# An antibody Fv against a Bacillaceae IDEAL domain-containing protein

The starting design is an antibody Fv that sits across the strands of its target, an IDEAL domain-containing protein from Bacillaceae. All structures and outcomes here come from computation, and none has been measured. Residues are numbered sequentially along each chain.

Target: MIGHYIAAESFEQPINCLCPGGGHSGLLSLQQGDIIEVLDNRKFTIARGWHYLIHINNHWFVYISEKDLEECSRKGQLLSPFDMDLEANYLQFKINEALDGGNESAFHLLTARLKELSGLKESLGNFVKYLPV

Starting design: VH: QVQLVQSGAELKKPGASVKLSCKASGYTFTDYWISWVKQATGQGLEWIGEIDPESGNTYYNEKFKGRATLTADKSTSTAYMELRSLRSEDSAVYFCARSLGGIGFGIWGTGTTVTVSS VL: DIQMTQSPSSLSASVGDRVTITCKASDHVDLTLAWYQQKPGQAPRLLISGATKLQTGVPSRFSGSGTGKDYTLTISSLQPEDFATYYCQQHMGQTVTFGGGTKVEIK

Modelled complex:
Amino acid sequence: MIGHYIAAESFEQPINCLCPGGGHSGLLSLQQGDIIEVLDNRKFTIARGWHYLIHINNHWFVYISEKDLEECSRKGQLLSPFDMDLEANYLQFKINEALDGGNESAFHLLTARLKELSGLKESLGNFVKYLPV
Amino acid sequence: QVQLVQSGAELKKPGASVKLSCKASGYTFTDYWISWVKQATGQGLEWIGEIDPESGNTYYNEKFKGRATLTADKSTSTAYMELRSLRSEDSAVYFCARSLGGIGFGIWGTGTTVTVSS
Amino acid sequence: DIQMTQSPSSLSASVGDRVTITCKASDHVDLTLAWYQQKPGQAPRLLISGATKLQTGVPSRFSGSGTGKDYTLTISSLQPEDFATYYCQQHMGQTVTFGGGTKVEIK
Repeated sequence: MIGHYIAAESFEQPINCLCPGGGHSGLLSLQQGDIIEVLDNRKFTIARGWHYLIHINNHWFVYISEKDLEECSRKGQLLSPFDMDLEANYLQFKINEALDGGNESAFHLLTARLKELSGLKESLGNFVKYLPV
Repeated sequence: QVQLVQSGAELKKPGASVKLSCKASGYTFTDYWISWVKQATGQGLEWIGEIDPESGNTYYNEKFKGRATLTADKSTSTAYMELRSLRSEDSAVYFCARSLGGIGFGIWGTGTTVTVSS
Repeated sequence: DIQMTQSPSSLSASVGDRVTITCKASDHVDLTLAWYQQKPGQAPRLLISGATKLQTGVPSRFSGSGTGKDYTLTISSLQPEDFATYYCQQHMGQTVTFGGGTKVEIK
């Protein structure tokens, strides 16, 4: 899980305190293009297991459970560089399929998505390349 | 040399709005976030919200959500805080402060006094 | 939101005393914990960031300690210029919360 991710869409993620009893909750608000660094800082709770410290846009620190982080990734809400490469390959295949079938509306939709994804990948690459020391 | 210069004192009536400014100099404005902090006379510090001047994204203390609006103008290196529907309990000194990386506010403006009286 | 409970709310001490101020967070705030000094009519001054990192120009008699949820600011030998109000602050979870403050008065 450690590494950089980008938010592929804007969404809100419930988060829970690491306090004894676990009665408090909060809301993590992410915008499309937000860059998340998952850090090697972890805390364990009996109630919810492992939690990772994340650093958002080199500014906000938040603890999020491993399960919630994995679910955001599984939903495609957070994309790693590898996830973006996999999706790009899938989109290229679907674009070729739309061309072969003469499906103009699918072609335009898929190429728009690939362009959006390319923008996100470029944004993440630039952020990592120019991070302050 | 790094400075946050805040606008002058404001006298307002209940129900009015106020827009405070915070002009940054001596550093790259879009490299840091701007937080706003309220301090009523003889009281503690209360965070209002924070803005990323690069993206324009804002984050608010829930108590001020819906009444406070944070904006930033990259071309003038100036952050703004607008507070609407003023009440007497909004009388306070309002600070802006520079923020990065969640490690504290190292640079503060001198504060703007807002007085709300009937 | 993460609550910050600061104690005591005020204290009186003599020059040369060791002063200890505590801050309890309702959740882990870790490296986002900061300490400020504020004198009347002035903006707050950042003393300590990352719970323990003394800021440039801050005298070495100031120190911070703690982890997780429990933090302490210590003034090892109180000086006349240390008469002020002190605040802790957290910057975790897309919110910022200050402690209620500790007013340090010289006897």

The interface centers on the target strand from H59 to Y63. Heavy-chain W33 and light-chain H91 lie against target H59 and W60, while heavy-chain E50 and the backbone of heavy-chain G102 hydrogen-bond to that histidine. Heavy-chain W47 and Y59 and light-chain Q94 and V96 also surround target W60. Farther along, light-chain G93 pairs with the backbone of target F61, and light-chain M92 covers target L53, F61, V62 and Y63. The first light-chain loop reaches target C17, L18 and K43.

## Around target H59, W60 and K43

The heavy-chain W33→Y mutant ranks about the same as the start, which remains the incumbent, or best design so far. Tyrosine rests on target H59 and W60 as tryptophan does, although light-chain V96 loses touch with target W60. The smaller ring appears to be an adequate substitute.

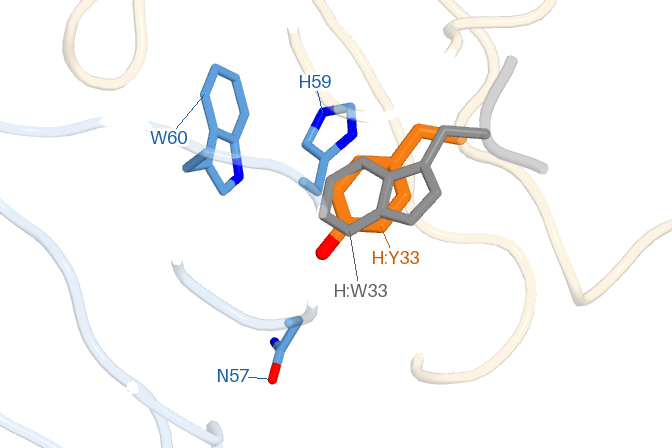
Heavy-chain W33→Y beside target N57, H59 and W60, with the old side chain gray, the new one orange and target residues blue. These views use one predicted model apiece and draw its polar contacts as dashes; the description keeps to bonds found in a majority of the models.

Combining heavy-chain W33→Y and I103→R with light-chain L31→M gives a mutant that ranks better and becomes the incumbent. Heavy-chain Y33 now hydrogen-bonds to target N57, and R103 reaches the backbone of target N58, where isoleucine had no lasting contact. Light-chain M31, longer and more flexible than leucine, touches target L53 as well as F61. These additions plausibly help, but their shares cannot be separated, and the tyrosine alone brought no gain.

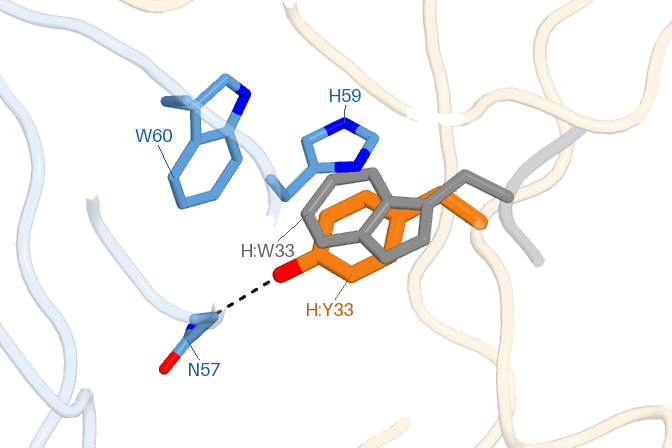
Heavy-chain W33→Y in the triple mutant, with target N57, H59 and W60.

Light-chain D30→V leaves the ranking essentially unchanged and is not kept. Valine gives up the aspartate's salt bridge to target K43 and hydrogen bond to target Y63, and light-chain H28 also loses its bond to the lysine. Such polar contacts may be worth little here, perhaps because water competes for the same partners.

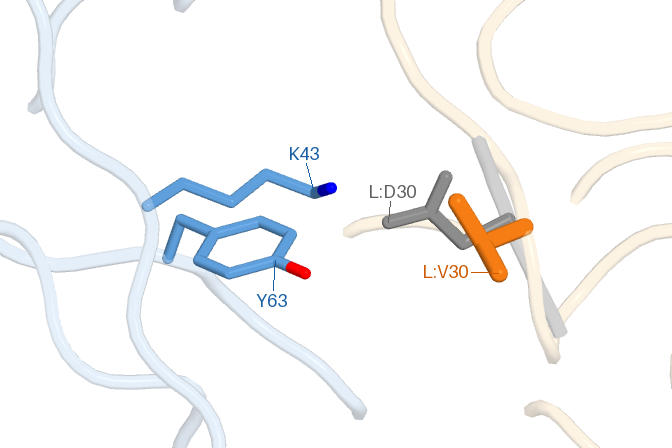
Light-chain D30→V with target K43 and Y63.

With heavy-chain Y59→S, the design ranks worse. Serine is too short to replace the tyrosine ring against target W60. The Fv shifts, separating light-chain Q94 from target L28 and light-chain D27 from target C17, which suggests that the ring helps seat the whole binder.

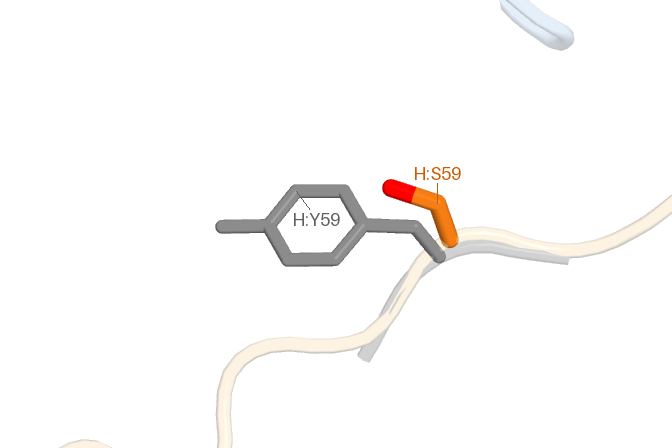
Heavy-chain Y59→S, with the old binder laid onto the new pose and no target residue near enough to draw.

The light-chain D30→N mutant ranks far worse. No reliable placement on the target emerges, so the fate of the bonds to target K43 and Y63 is unknown. Loss of charge is an insufficient explanation, since valine is also neutral and is tolerated. The contacts leave this result unexplained.

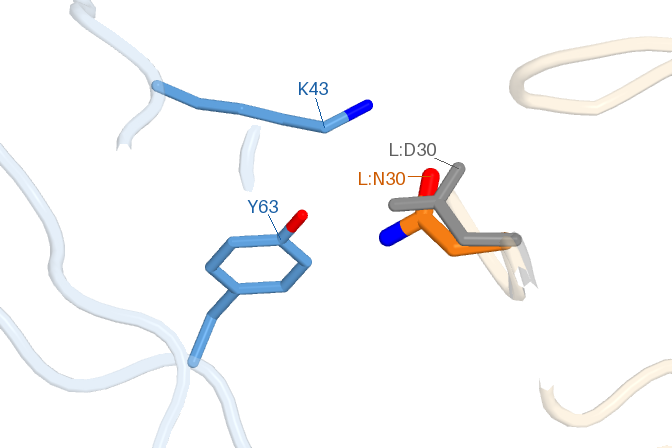
Light-chain D30→N laid onto the earlier design's pose, beside target K43 and Y63.

Heavy-chain Y33→W together with light-chain M31→L and Q94→P ranks worse. The restored tryptophan touches only target H59, and the leucine only target F61. Light-chain Q94 had lain against target L28, S29 and W60 and bonded to the S29 backbone, whereas proline, which cannot donate a hydrogen bond, merely grazes W60. The pose moves, and heavy-chain G101 and G102 lose their backbone bonds to target H59. Any of the three mutations could contribute.

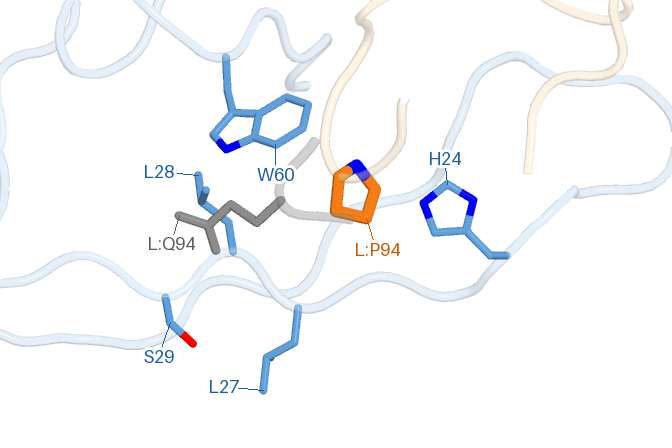
Light-chain Q94→P with target H24, L27, L28, S29 and W60.

On its own, heavy-chain Y33→L ranks worse than the incumbent. Leucine keeps contact with target W60 but loses N57 and H59, and in the shifted pose heavy-chain E50 no longer bonds to target H59 or W60. Since tryptophan and tyrosine both serve here, the position seems to call for a flat aromatic face.

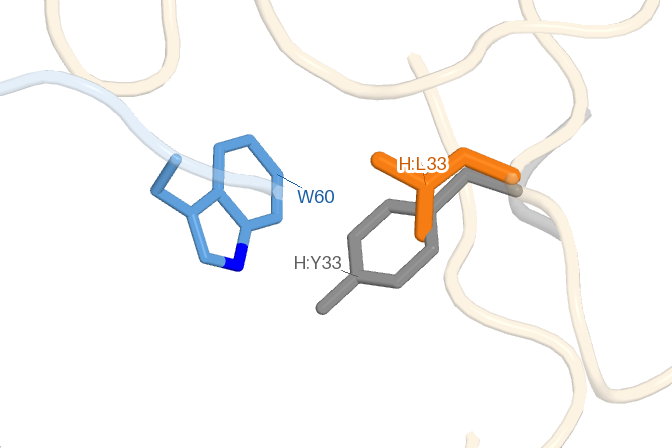
Heavy-chain Y33→L near target W60, with the old binder laid onto the new pose.

## The periphery and the target's C-terminal tail

Light-chain K53→R ranks better, and this mutant becomes the incumbent. Neither side chain makes a persistent contact with the target. Elsewhere, heavy-chain D31 and Y32 come to rest on target L131, and Y32 bonds to the backbone of target P132. The effect is presumably indirect, as the contacts do not show how arginine would produce it.

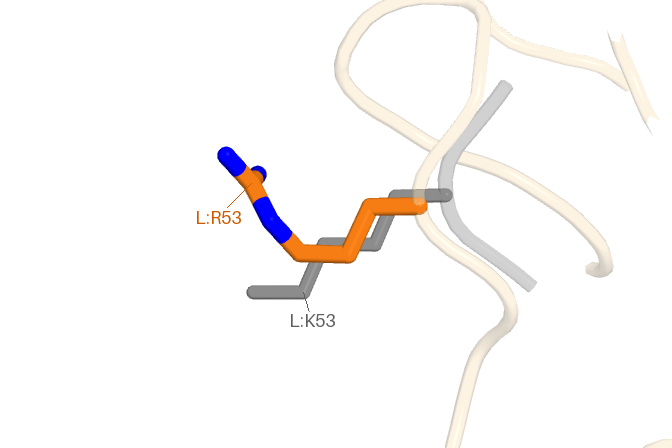
Light-chain K53→R, with no target residue near enough to draw.

The heavy-chain L100→D mutant ranks about level with the incumbent, so leucine stays. Aspartate abandons the leucine's hydrophobic contacts with target L131 and V133. The Fv moves, and heavy-chain D31 and Y32 release the tail, while light-chain D27 gains a salt bridge to target K43 and the heavy-chain G101 backbone bonds to target H55. Either these gains compensate or the tail contributes little.

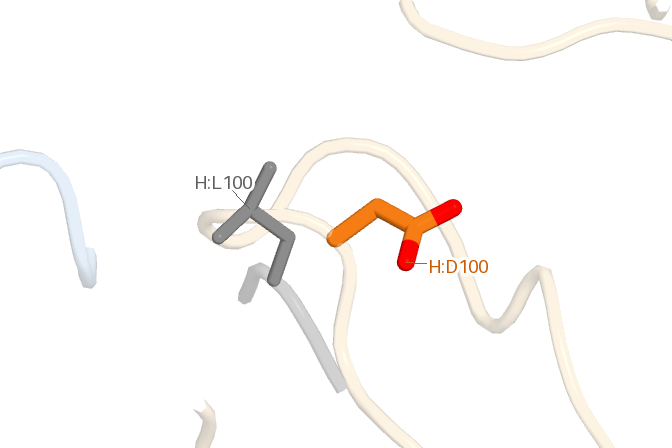
Heavy-chain L100→D, with the old binder laid onto the new pose and no target residue close enough to show.

## The loops flanking the central strand

After light-chain Q94→H, the design ranks far worse. Histidine touches target H24 and W60 but gives up target L28 and the bond to the S29 backbone. The pose shifts, and heavy-chain D31 and Y32 leave the tail. A rigid ring probably cannot put a hydrogen-bonding group where glutamine's flexible arm does.

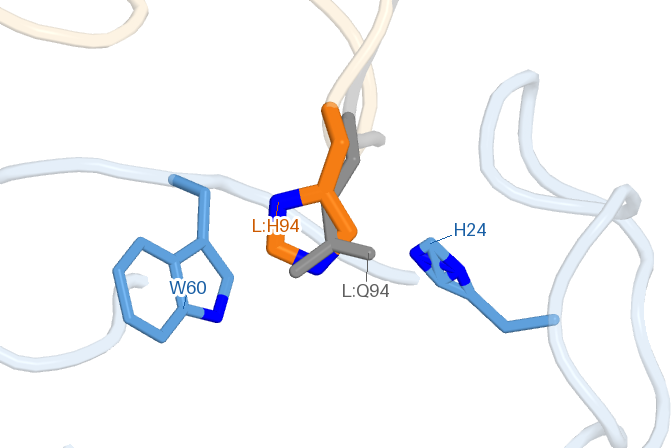
Light-chain Q94→H near target H24 and W60, with the old binder laid onto the new pose.

Heavy-chain D52→N ranks better and is carried forward in the new incumbent. The mutation removes a negative charge while preserving size, but neither residue steadily touches the target. The contacts offer no explanation for the gain.

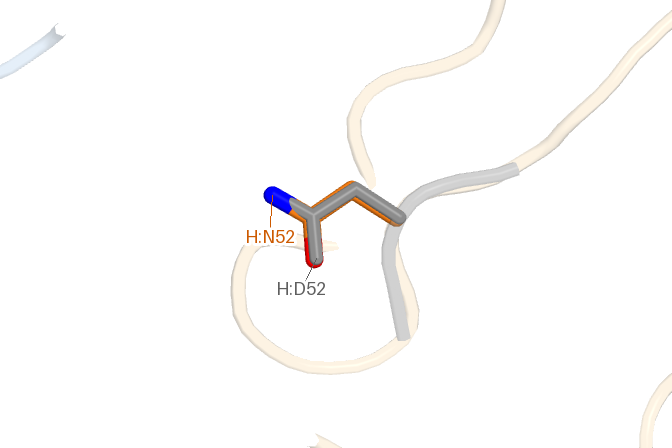
Heavy-chain D52→N, with no target residue near enough to draw.

Applied to this incumbent, the combination of heavy-chain Y33→W with light-chain M31→L and Q94→P ranks far worse. It replaces the side chains that reach target N57, L53 and S29, respectively. The modelled complex is too uncertain to show what takes their place or which mutation matters most.

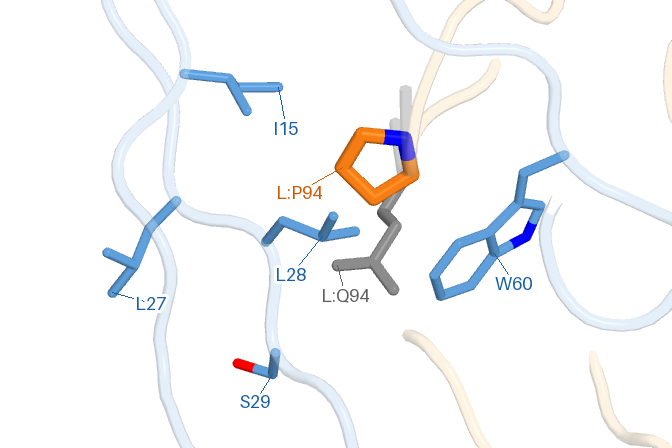
Light-chain Q94→P with target I15, L27, L28, S29 and W60.

The heavy-chain S99→G mutant ranks worse. Both residues only brush target H59, and heavy-chain R103 even gains contacts with target L131 and V133. The contacts do not account for the decline, though another glycine may make an already glycine-rich loop too mobile.

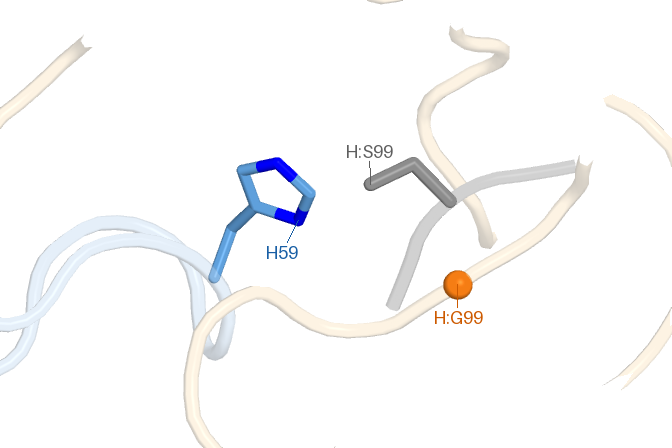
Heavy-chain S99→G beside target H59.

A mutant carrying heavy-chain Y33→E, L100→I and G101→A ranks far worse. All three positions adjoin target H59 in the incumbent, and the mutant has no dependable pose. Losing the aromatic ring is a plausible cause, given the result with leucine there, but the other two mutations may share responsibility.

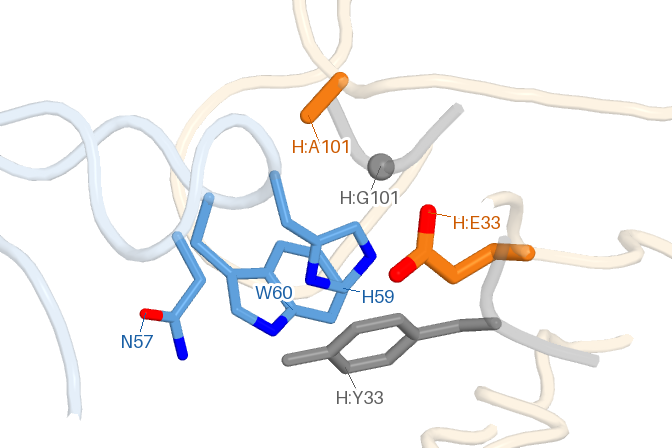
Heavy-chain Y33→E and G101→A with target N57, H59 and W60.

Heavy-chain G101→R ranks worse. Arginine spreads over target N58, P132 and V133 and bonds to the V133 backbone, while its own backbone hydrogen bond moves from target H59 to H55. Reaching the tail apparently does not repay the loss of glycine's close fit against the strand.

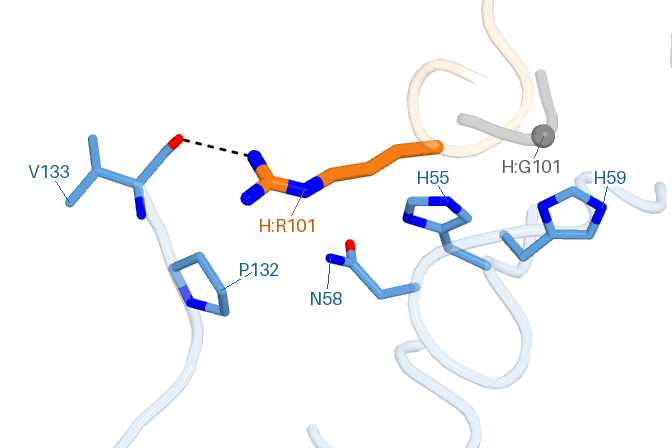
Heavy-chain G101→R with target H55, N58, H59, P132 and V133, the old binder laid onto the new pose.

The light-chain Q94→S mutant ranks far worse. Serine only skims target H24 and W60, without reaching L28 or S29. Across the interface, heavy-chain Y33 loses its bond to target N57, and heavy-chain E50 its bond to target W60. Together with the histidine result, this suggests that polarity is not enough without glutamine's length and shape.

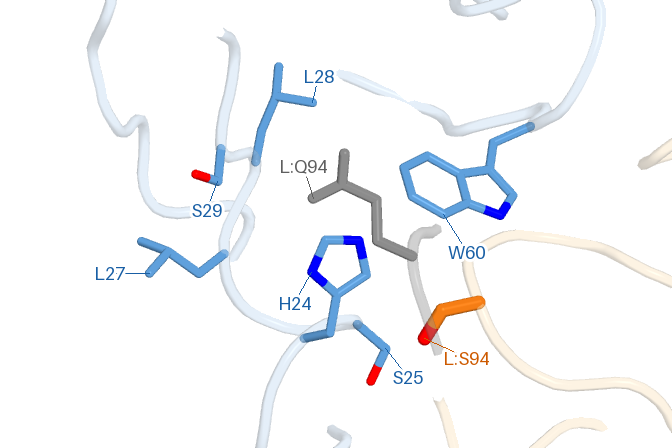
Light-chain Q94→S with target H24, S25, L27, L28, S29 and W60.

With heavy-chain Y59→R and G101→E and light-chain G93→M, the design ranks far worse. The arginine stays against target W60 and bonds to the target S29 backbone, while the glutamate's backbone bonds to target H55 in place of H59. The methionine keeps the backbone pairing with target F61 and adds contact with target I15. However, light-chain Q94 no longer rests on target L28 and S29, nor heavy-chain Y33 on target W60. The new side chains may displace useful neighbors, but no single mutation can be blamed.

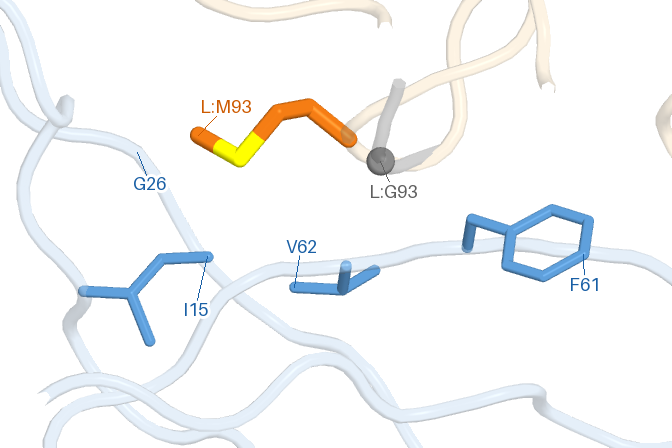
Light-chain G93→M with target I15, G26, F61 and V62.

## The whole interface

The best design carries heavy-chain W33→Y, D52→N and I103→R with light-chain L31→M and K53→R. It ranks far better than the start, and its interface is predicted with confidence.

Final design: VH: QVQLVQSGAELKKPGASVKLSCKASGYTFTDYYISWVKQATGQGLEWIGEINPESGNTYYNEKFKGRATLTADKSTSTAYMELRSLRSEDSAVYFCARSLGGRGFGIWGTGTTVTVSS VL: DIQMTQSPSSLSASVGDRVTITCKASDHVDMTLAWYQQKPGQAPRLLISGATRLQTGVPSRFSGSGTGKDYTLTISSLQPEDFATYYCQQHMGQTVTFGGGTKVEIK

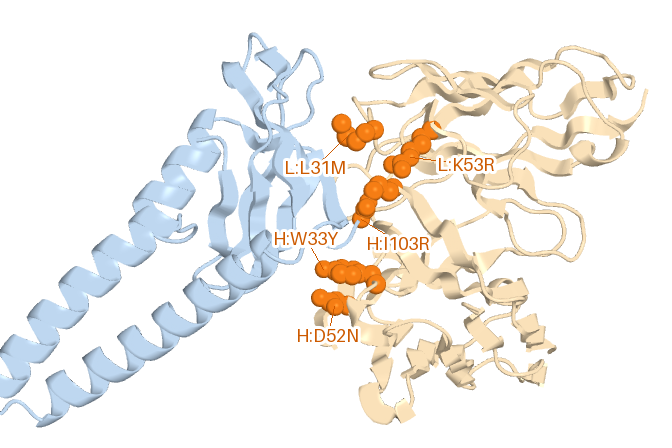
The final complex, with the target pale blue, the binder pale orange and side chains that differ from the start as orange spheres.

The predictions favor a binder that holds the target strand from H59 to Y63 by both backbone and side chains. On the heavy chain, this means aromatic rings at positions 33 and 59 around target H59 and W60, E50 as a hydrogen-bond partner, and glycines at 101 and 102 lying close to the strand. On the light chain, glutamine at 94 is the clearest preference, spanning target L28, S29 and W60, while light-chain G93 and M92 supply backbone pairing and hydrophobic cover. Heavy-chain R103 and light-chain M31 are favored as a group with heavy-chain Y33. Heavy-chain N52 and light-chain R53 help without steady contact.

The predictions disfavor a nonaromatic residue at heavy-chain 33, serine at heavy-chain 59, glycine at heavy-chain 99, a bulky residue at heavy-chain 101 and every tested replacement of light-chain Q94. Light-chain 30 tolerates valine but not asparagine, so chemical similarity is an unsafe guide there. Extra contacts at the rim are not favored when they come at the expense of the fit around target H59 and W60.